Side-chain swaps in a minibinder for a thioredoxin family protein

The target was a thioredoxin family protein from Candidatus Verstraetearchaeota: MKVEGIIAVTADWEKRSQYALQVCEAVSKATNIPLEVRKEDYDLLINYGEKDEFGGVDIPQIFLKLEGGVIKHVMTKIPDNEKGMPDIEKGIKLLTESISSMRG

The starting binder had 67 residues: ESPLAAAFRAADRAINAFREGGRAGLVARLRELLPDVPPPDIPDDALDEAVRYLRRLFVRPVLERLQ

Backbone model:
Amino acid sequence: MKVEGIIAVTADWEKRSQYALQVCEAVSKATNIPLEVRKEDYDLLINYGEKDEFGGVDIPQIFLKLEGGVIKHVMTKIPDNEKGMPDIEKGIKLLTESISSMRG
Amino acid sequence: ESPLAAAFRAADRAINAFREGGRAGLVARLRELLPDVPPPDIPDDALDEAVRYLRRLFVRPVLERLQ
């Protein structure tokens, strides 16, 4: 299945968004897949996003835009390393693996 | 933007105000958005309670109108 885009839903007030963007930018550059940044797009989060334990939606979230207009959630939080900081390399690996699994 | 999306955004911005300023931050944000709502008595370190309160406050009325 063709992966046509990476979508990052971010917010300027949410510091975790910068790490999600770092991951998405690196993967976009490596794969030549366009990155779309959608600030506070709560409609996309409501329709396609992962819901939290309170029934709400968190920022950031990362999606793939597939052929035929299909949107799939792939990551909500960049995983932490042993020091509790975002692990950018692991985030890149997970997003890259998600893209590879869609391509088949 | 849908009314439900606007409600979630308002709730999240209030939750962030609580995260940064505790109860005082939450109360200041509520005075701006919902001045007739009495301030809640939520401890500064009770993030889960604040999230439940704020989502119920902003989102539930919109869900009820859509029903």

The site lay mostly on target loops and mixed acidic residues (Glu40, Asp43, Asp52, Glu53, Asp58) with aromatic and hydrophobic ones (Trp13, Tyr42, Ile46, Phe54). The binder's helix 1 faced Trp13 and the stretch from Glu40 to Ile46, while its helix 3 faced the loop from Asp52 to Asp58.

All structures and binding outcomes here were computed, not measured. Each mutant was made from the parent sequence, meaning the best design up to that point.

Mutant 1. Consider Glu1 to Asp with Leu4 to Val, which worsened predicted binding. Glu1 had only grazed the target, whereas Asp1 put a negative charge close to target Asp43. Val4 still lay against target Ile46, but with a shorter side chain. Charge repulsion, looser packing or both may have been responsible.

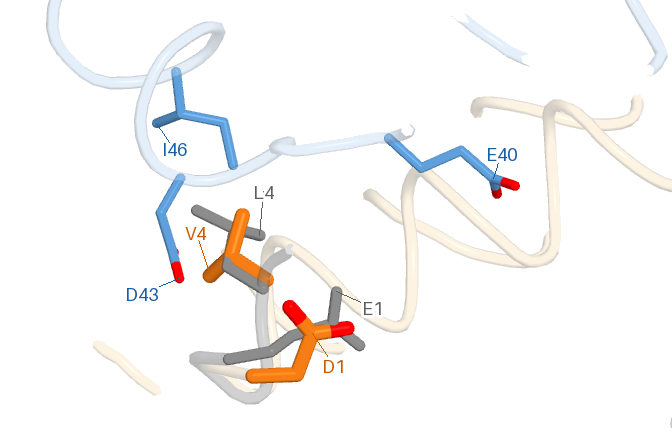
Leu4 to Val and Glu1 to Asp, with old side chains in gray, new ones in orange, and target Glu40, Asp43 and Ile46 in blue. The close-ups each come from a single predicted structure, whose polar contacts are dashed; only those that persist from model to model count as bonds in the text.

Mutant 2. For the Glu1 to His and Arg55 to Val mutant, predicted binding strength shrank sharply. Arg55 had formed salt bridges with target Asp52 and Asp58, which a short, uncharged valine cannot do. That loss was a likely cause, though the mutant could not be placed reliably on the target.

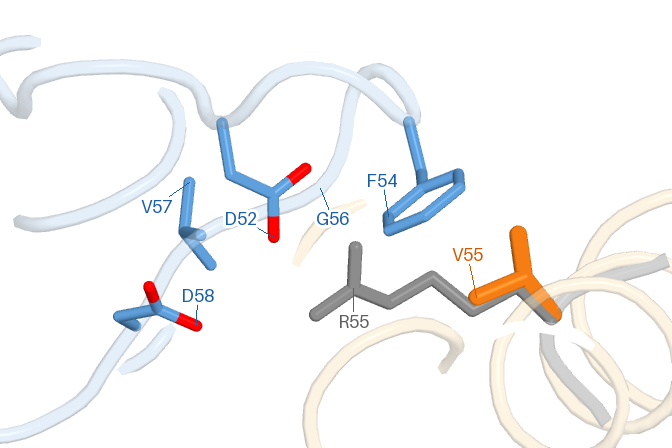
Arg55 to Val, overlaid on the parent's pose, with target Asp52, Phe54 and Asp58.

Mutant 3. Carrying Ser2 to His and Leu4 to Val, the binder was predicted to attach far less firmly. Ser2 had hydrogen-bonded to target Asp43 through both backbone and side chain, an arrangement that a bulky histidine may not fit. No dependable model of the complex emerged to check this.

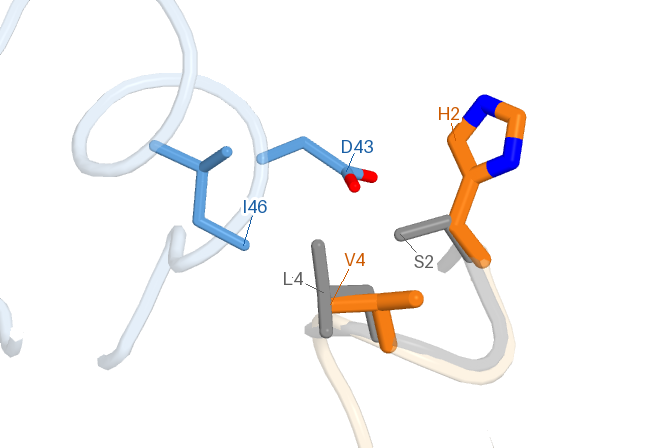
Ser2 to His and Leu4 to Val, with target Asp43 and Ile46.

Mutant 4. Consider Leu4 to Tyr with Arg52 to Ile, which weakened modelled binding. Leu4 had rested on target Ile46 and Arg52 on target Phe54, and the new contacts were uncertain. Both smaller and larger residues at position 4 had now fared poorly, hinting that leucine's size suited the spot, although neither was tested alone.

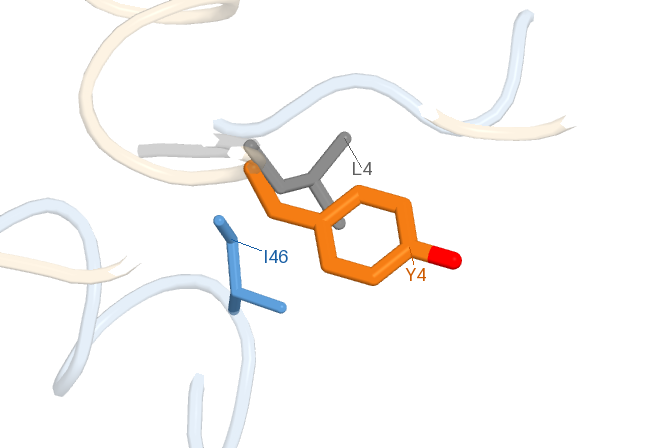
Leu4 to Tyr beside target Ile46.

Mutant 5. With Arg9 to Asp and Asp48 to Glu, computed binding strength fell steeply. Arg9 had lain along target Glu40 and Tyr42, where aspartate would offer less reach and a repelling charge. The swap at 48 kept an acid at a position near target Glu53. The mutant's own placement was unclear.

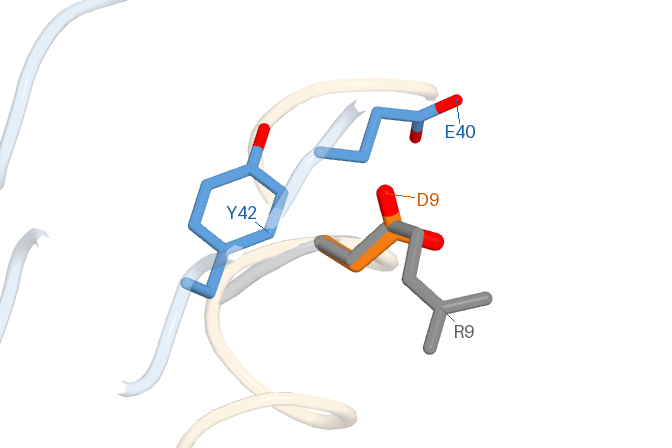
Arg9 to Asp, overlaid on the parent's pose, with target Glu40 and Tyr42.

Mutant 6. Carrying Glu1 to Gln and Gly21 to Asn, the binder was expected to attach about as firmly as before. Gln1 gained a hydrogen bond to the backbone of target Glu40, while position 21 made no lasting contact either way. A bond from a flexible chain end may be worth little. The starting design remained the parent sequence.

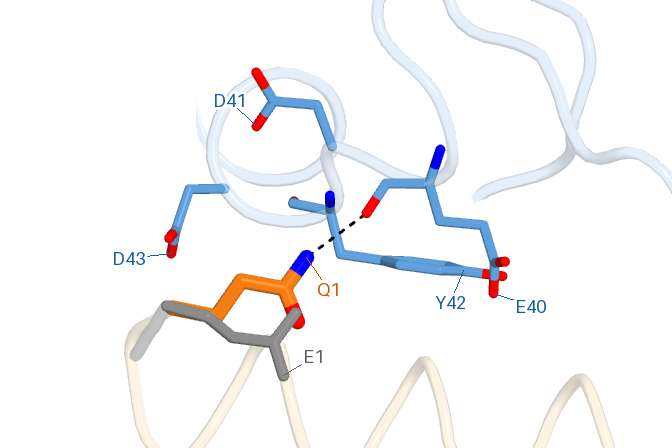
Glu1 to Gln, with target Glu40 through Asp43.

Mutant 7. Consider Glu1 to Asp with Arg9 to Met, which greatly worsened predicted binding and left the binder's position in doubt. Methionine keeps much of arginine's length but none of its charge or polar tip, which may matter beside target Glu40. Asp1, also present in mutant 1, could have shared the blame.

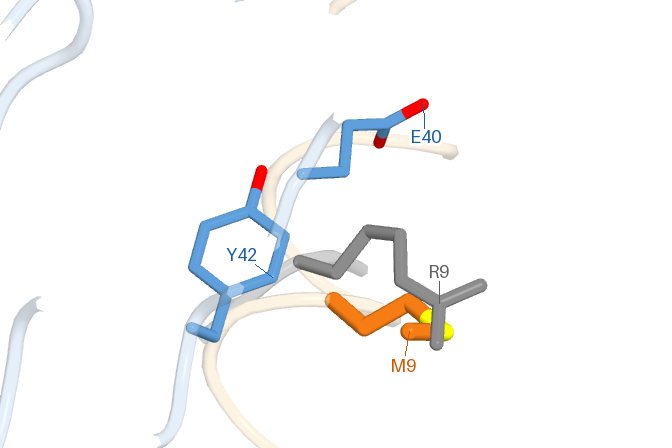
Arg9 to Met, with target Glu40 and Tyr42.

Mutant 8. For the Arg13 to Tyr and Asn16 to Gln mutant, predicted binding strength grew. Binder position 13 traded a salt bridge with target Glu40 for a hydrogen bond, and its new ring lay against both Glu40 and target Trp13. Gln16 touched that tryptophan as Asn16 had. The added packing plausibly helped, though the swaps were not separated. Both entered the parent sequence.

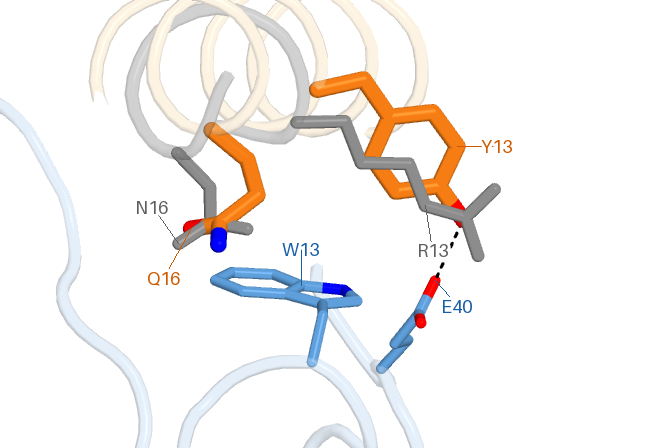
Arg13 to Tyr and Asn16 to Gln, with target Trp13 and Glu40.

Mutant 9. Carrying Phe8 to Leu and Ile15 to Phe, the binder was predicted to attach more firmly. Leu8 met the same target residues as Phe8 (Tyr42, Ile46, Gly56 and Val57), and position 15 had no consistent contact before or after. Elsewhere, binder Arg19 and Arg55 gained hydrogen bonds to the backbones of target Trp13 and Val57, respectively. Binder Tyr13 lost its tryptophan contact and its hydrogen bond, and Ala5 eased off target Asp43. This suggested that the binder had settled a little differently, through either swap or both. Both were kept.

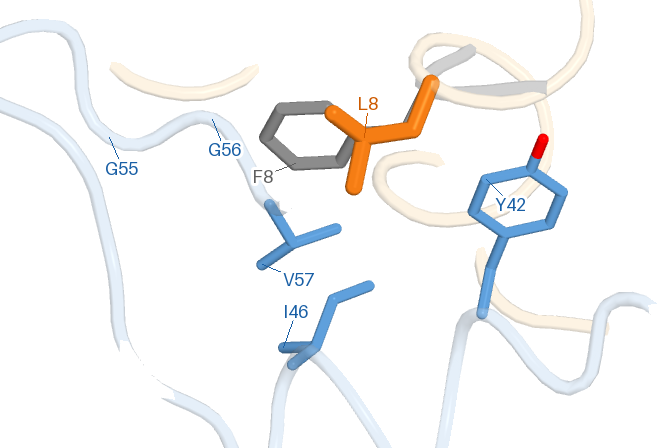
Phe8 to Leu among target Tyr42, Ile46, Gly56 and Val57.

Mutant 10. Consider Glu1 to Arg with Leu63 to Tyr, which improved computed binding. Leu63 had only brushed target Phe54 and Gly55, but the larger tyrosine settled against both and reached target Lys51. Binder Val59 and Arg60 also gained contacts on that loop, while Ser2 lost a hydrogen bond to target Asp43 and Ala5 drew back from target Tyr42. Broader packing by helix 3 was a plausible explanation, although Arg1, with no stable contact, might have helped through its charge. Both swaps joined the parent sequence.

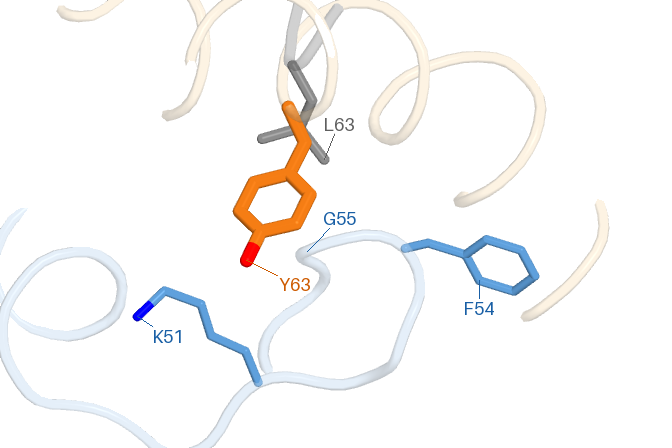
Leu63 to Tyr, with target Lys51, Phe54 and Gly55.

Mutant 11. For the Asp12 to Ile and Arg55 to Tyr mutant, modelled binding strength dropped greatly, with no trustworthy bound structure. Isoleucine cannot make Asp12's hydrogen bond to target Tyr42, and tyrosine cannot replace Arg55's salt bridges to target Asp52 and Asp58. Each helix probably lost a polar anchor.

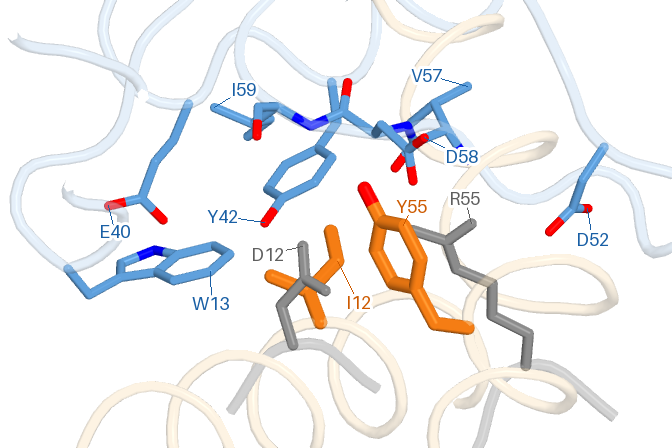
Arg55 to Tyr and Asp12 to Ile, overlaid on the parent's pose, with target Trp13, Tyr42, Asp52 and Asp58.

Mutant 12. Carrying Leu8 to Phe and Arg9 to Lys, the binder was expected to hold much less firmly, and its contacts could not be assigned. In the parent sequence, Arg9 hydrogen-bonded to the backbone of target Glu40 and leaned on Tyr42. Lysine keeps the charge but lacks arginine's broad, flat tip. Either that difference or the extra bulk at position 8 could have mattered.

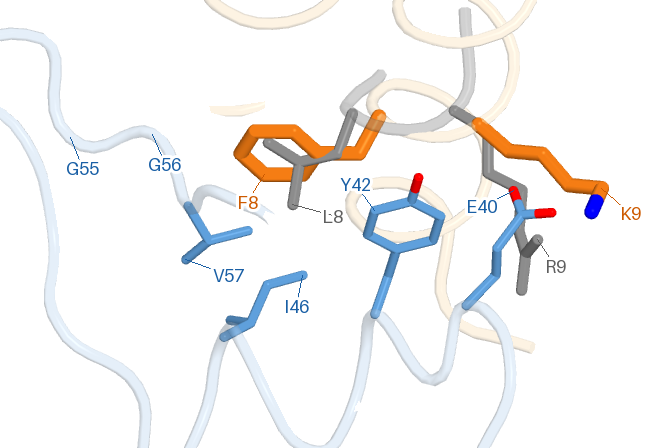
Leu8 to Phe and Arg9 to Lys, with target Glu40, Tyr42, Ile46 and Val57.

Mutant 13. Consider Leu8 to Phe with Arg52 to Met, which made predicted binding much worse. Arg52 by now formed a salt bridge with target Glu53 as well as touching Phe54. Methionine might preserve the packing but not the charge pair, though the modelled complex was too uncertain to show what remained.

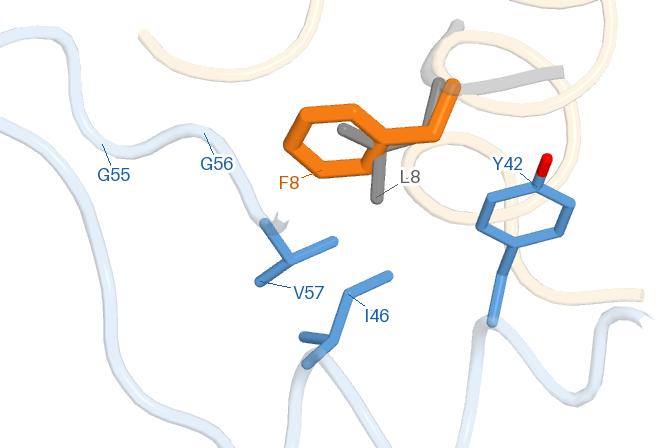
Leu8 to Phe, with target Tyr42, Ile46, Gly56 and Val57.

Mutant 14. With Ala5 to Tyr and Val59 to Phe, expected binding strength shrank markedly. Ala5 had sat at the edge of target Tyr42, Asp43 and Ile46, and Val59 against target Gly55. One or both rings may have lacked room, but there was no reliable structure to confirm a clash.

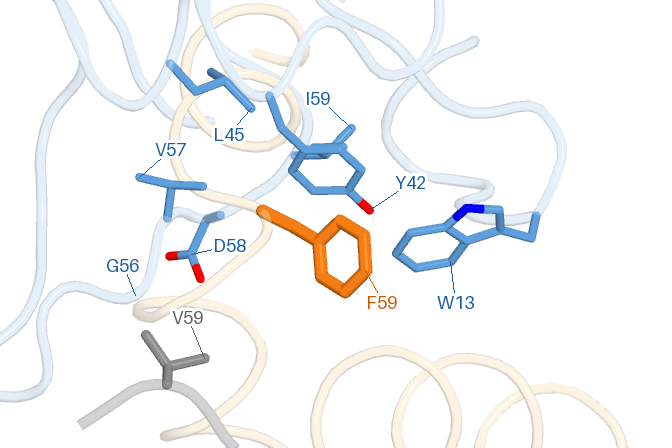
Val59 to Phe, overlaid on the parent's pose, with target Tyr42, Gly56 and Val57.

Mutant 15. Carrying Leu8 to Phe and Arg52 to Asp, the binder was predicted to attach far more weakly, in no well-defined position. The new aspartate would face target Glu53 with a like charge. Every return to Phe8 had now done badly, yet the starting design had accommodated it, so any preference for leucine may have depended on the other adopted swaps.

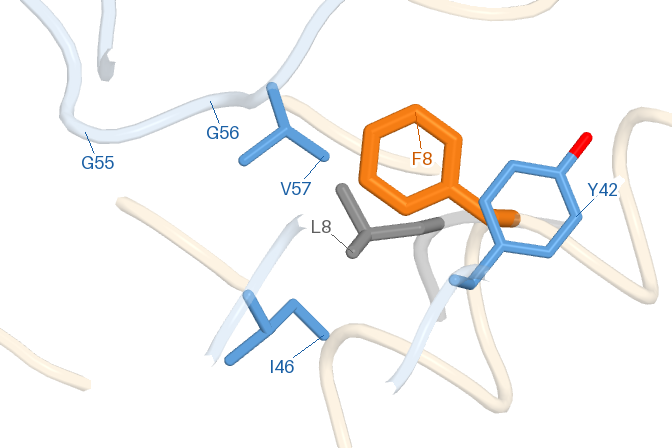
Leu8 to Phe, with target Tyr42, Ile46 and Gly55 through Val57.

Mutant 16. Consider Ala5 to Leu with Arg9 to Val, which severely weakened computed binding and left the interface unresolved. Valine's side chain cannot hydrogen-bond to the backbone of target Glu40, and leucine may have crowded the space near target Tyr42.

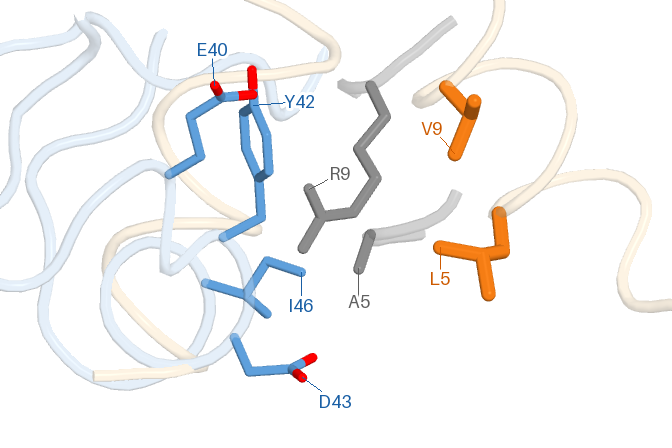
Arg9 to Val and Ala5 to Leu, overlaid on the parent's pose, with target Glu40, Tyr42, Asp43 and Ile46.

Mutant 17. For the Arg19 to Ala and Arg55 to Tyr mutant, predicted binding strength plunged. Arg19 had bonded to the backbone of target Trp13 and paired with target Glu14, while Arg55 held target Asp52 and Asp58. No convincing complex formed in the model, perhaps because both helices had lost salt bridges.

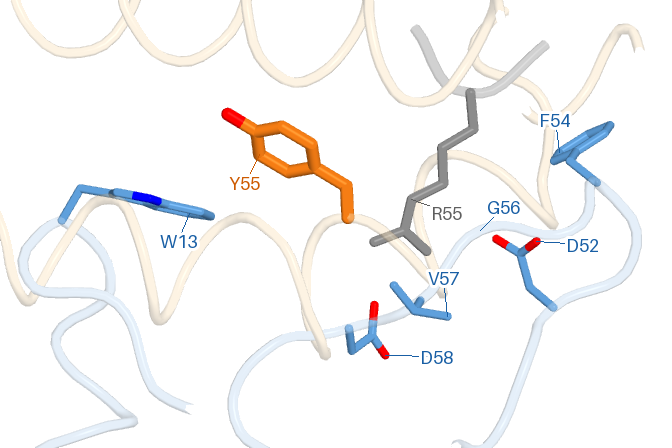
Arg55 to Tyr, overlaid on the parent's pose, with target Asp52, Phe54 and Asp58.

Mutant 18. Carrying Arg9 to Asp and Arg60 to Tyr, the binder was expected to attach much less firmly. As in mutant 5, an acid beside target Glu40 was a likely liability. Arg60 had touched target Phe54, but with the mutant's placement uncertain, the contacts did not reveal the tyrosine's effect.

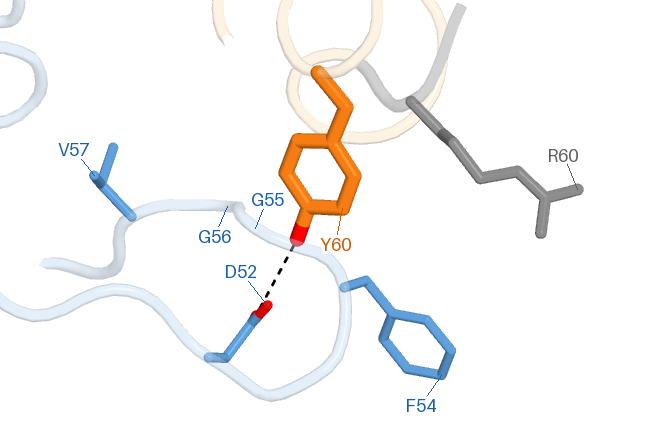
Arg60 to Tyr, with target Asp52, Phe54 and Gly55.

The best design overall was mutant 10, with far better predicted binding than the start and a confidently modelled interface. It carried Glu1 to Arg, Phe8 to Leu, Arg13 to Tyr, Ile15 to Phe, Asn16 to Gln and Leu63 to Tyr.

Its sequence: RSPLAAALRAADYAFQAFREGGRAGLVARLRELLPDVPPPDIPDDALDEAVRYLRRLFVRPVYERLQ

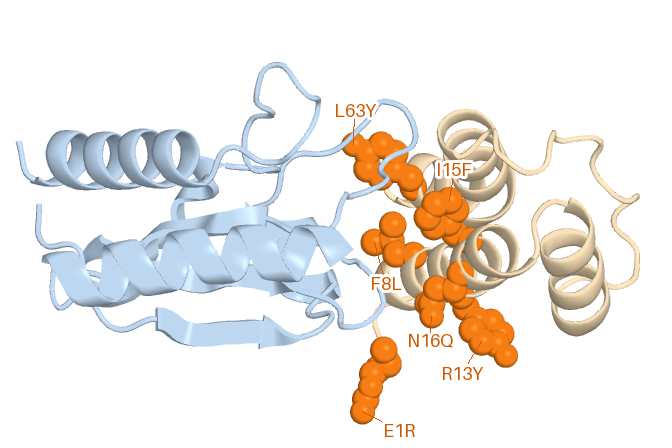
The final complex, with the target in pale blue, the binder in pale orange, and side chains that differ from the start as orange spheres.

For this target, the predictions favored arginines facing the acidic residues, with close packing between them. On binder helix 3, that meant Arg55 for target Asp52 and Asp58, and Arg52 for target Glu53. Binder Arg56, Val59, Arg60 and an aromatic ring at 63 covered the target's Phe54 and Gly55. On helix 1, they favored medium-sized hydrophobic residues, Leu4 and Leu8, against target Ile46. Beside these sat polar side chains: Arg9 and Asp12 at target Glu40 and Tyr42, and Gln16 and Arg19 around target Trp13 and Glu14. Binder Arg1, Tyr13 and Phe15 arrived in favorable pairs but were not among the final contacts.

The predictions argued most consistently against replacing Arg9 or Arg55. They also disfavored new acids beside the target's acids, added bulk at binder positions 5 and 59, and a return to Phe8. Because every swap came with a partner, these repeated patterns are a better guide than any single mutant.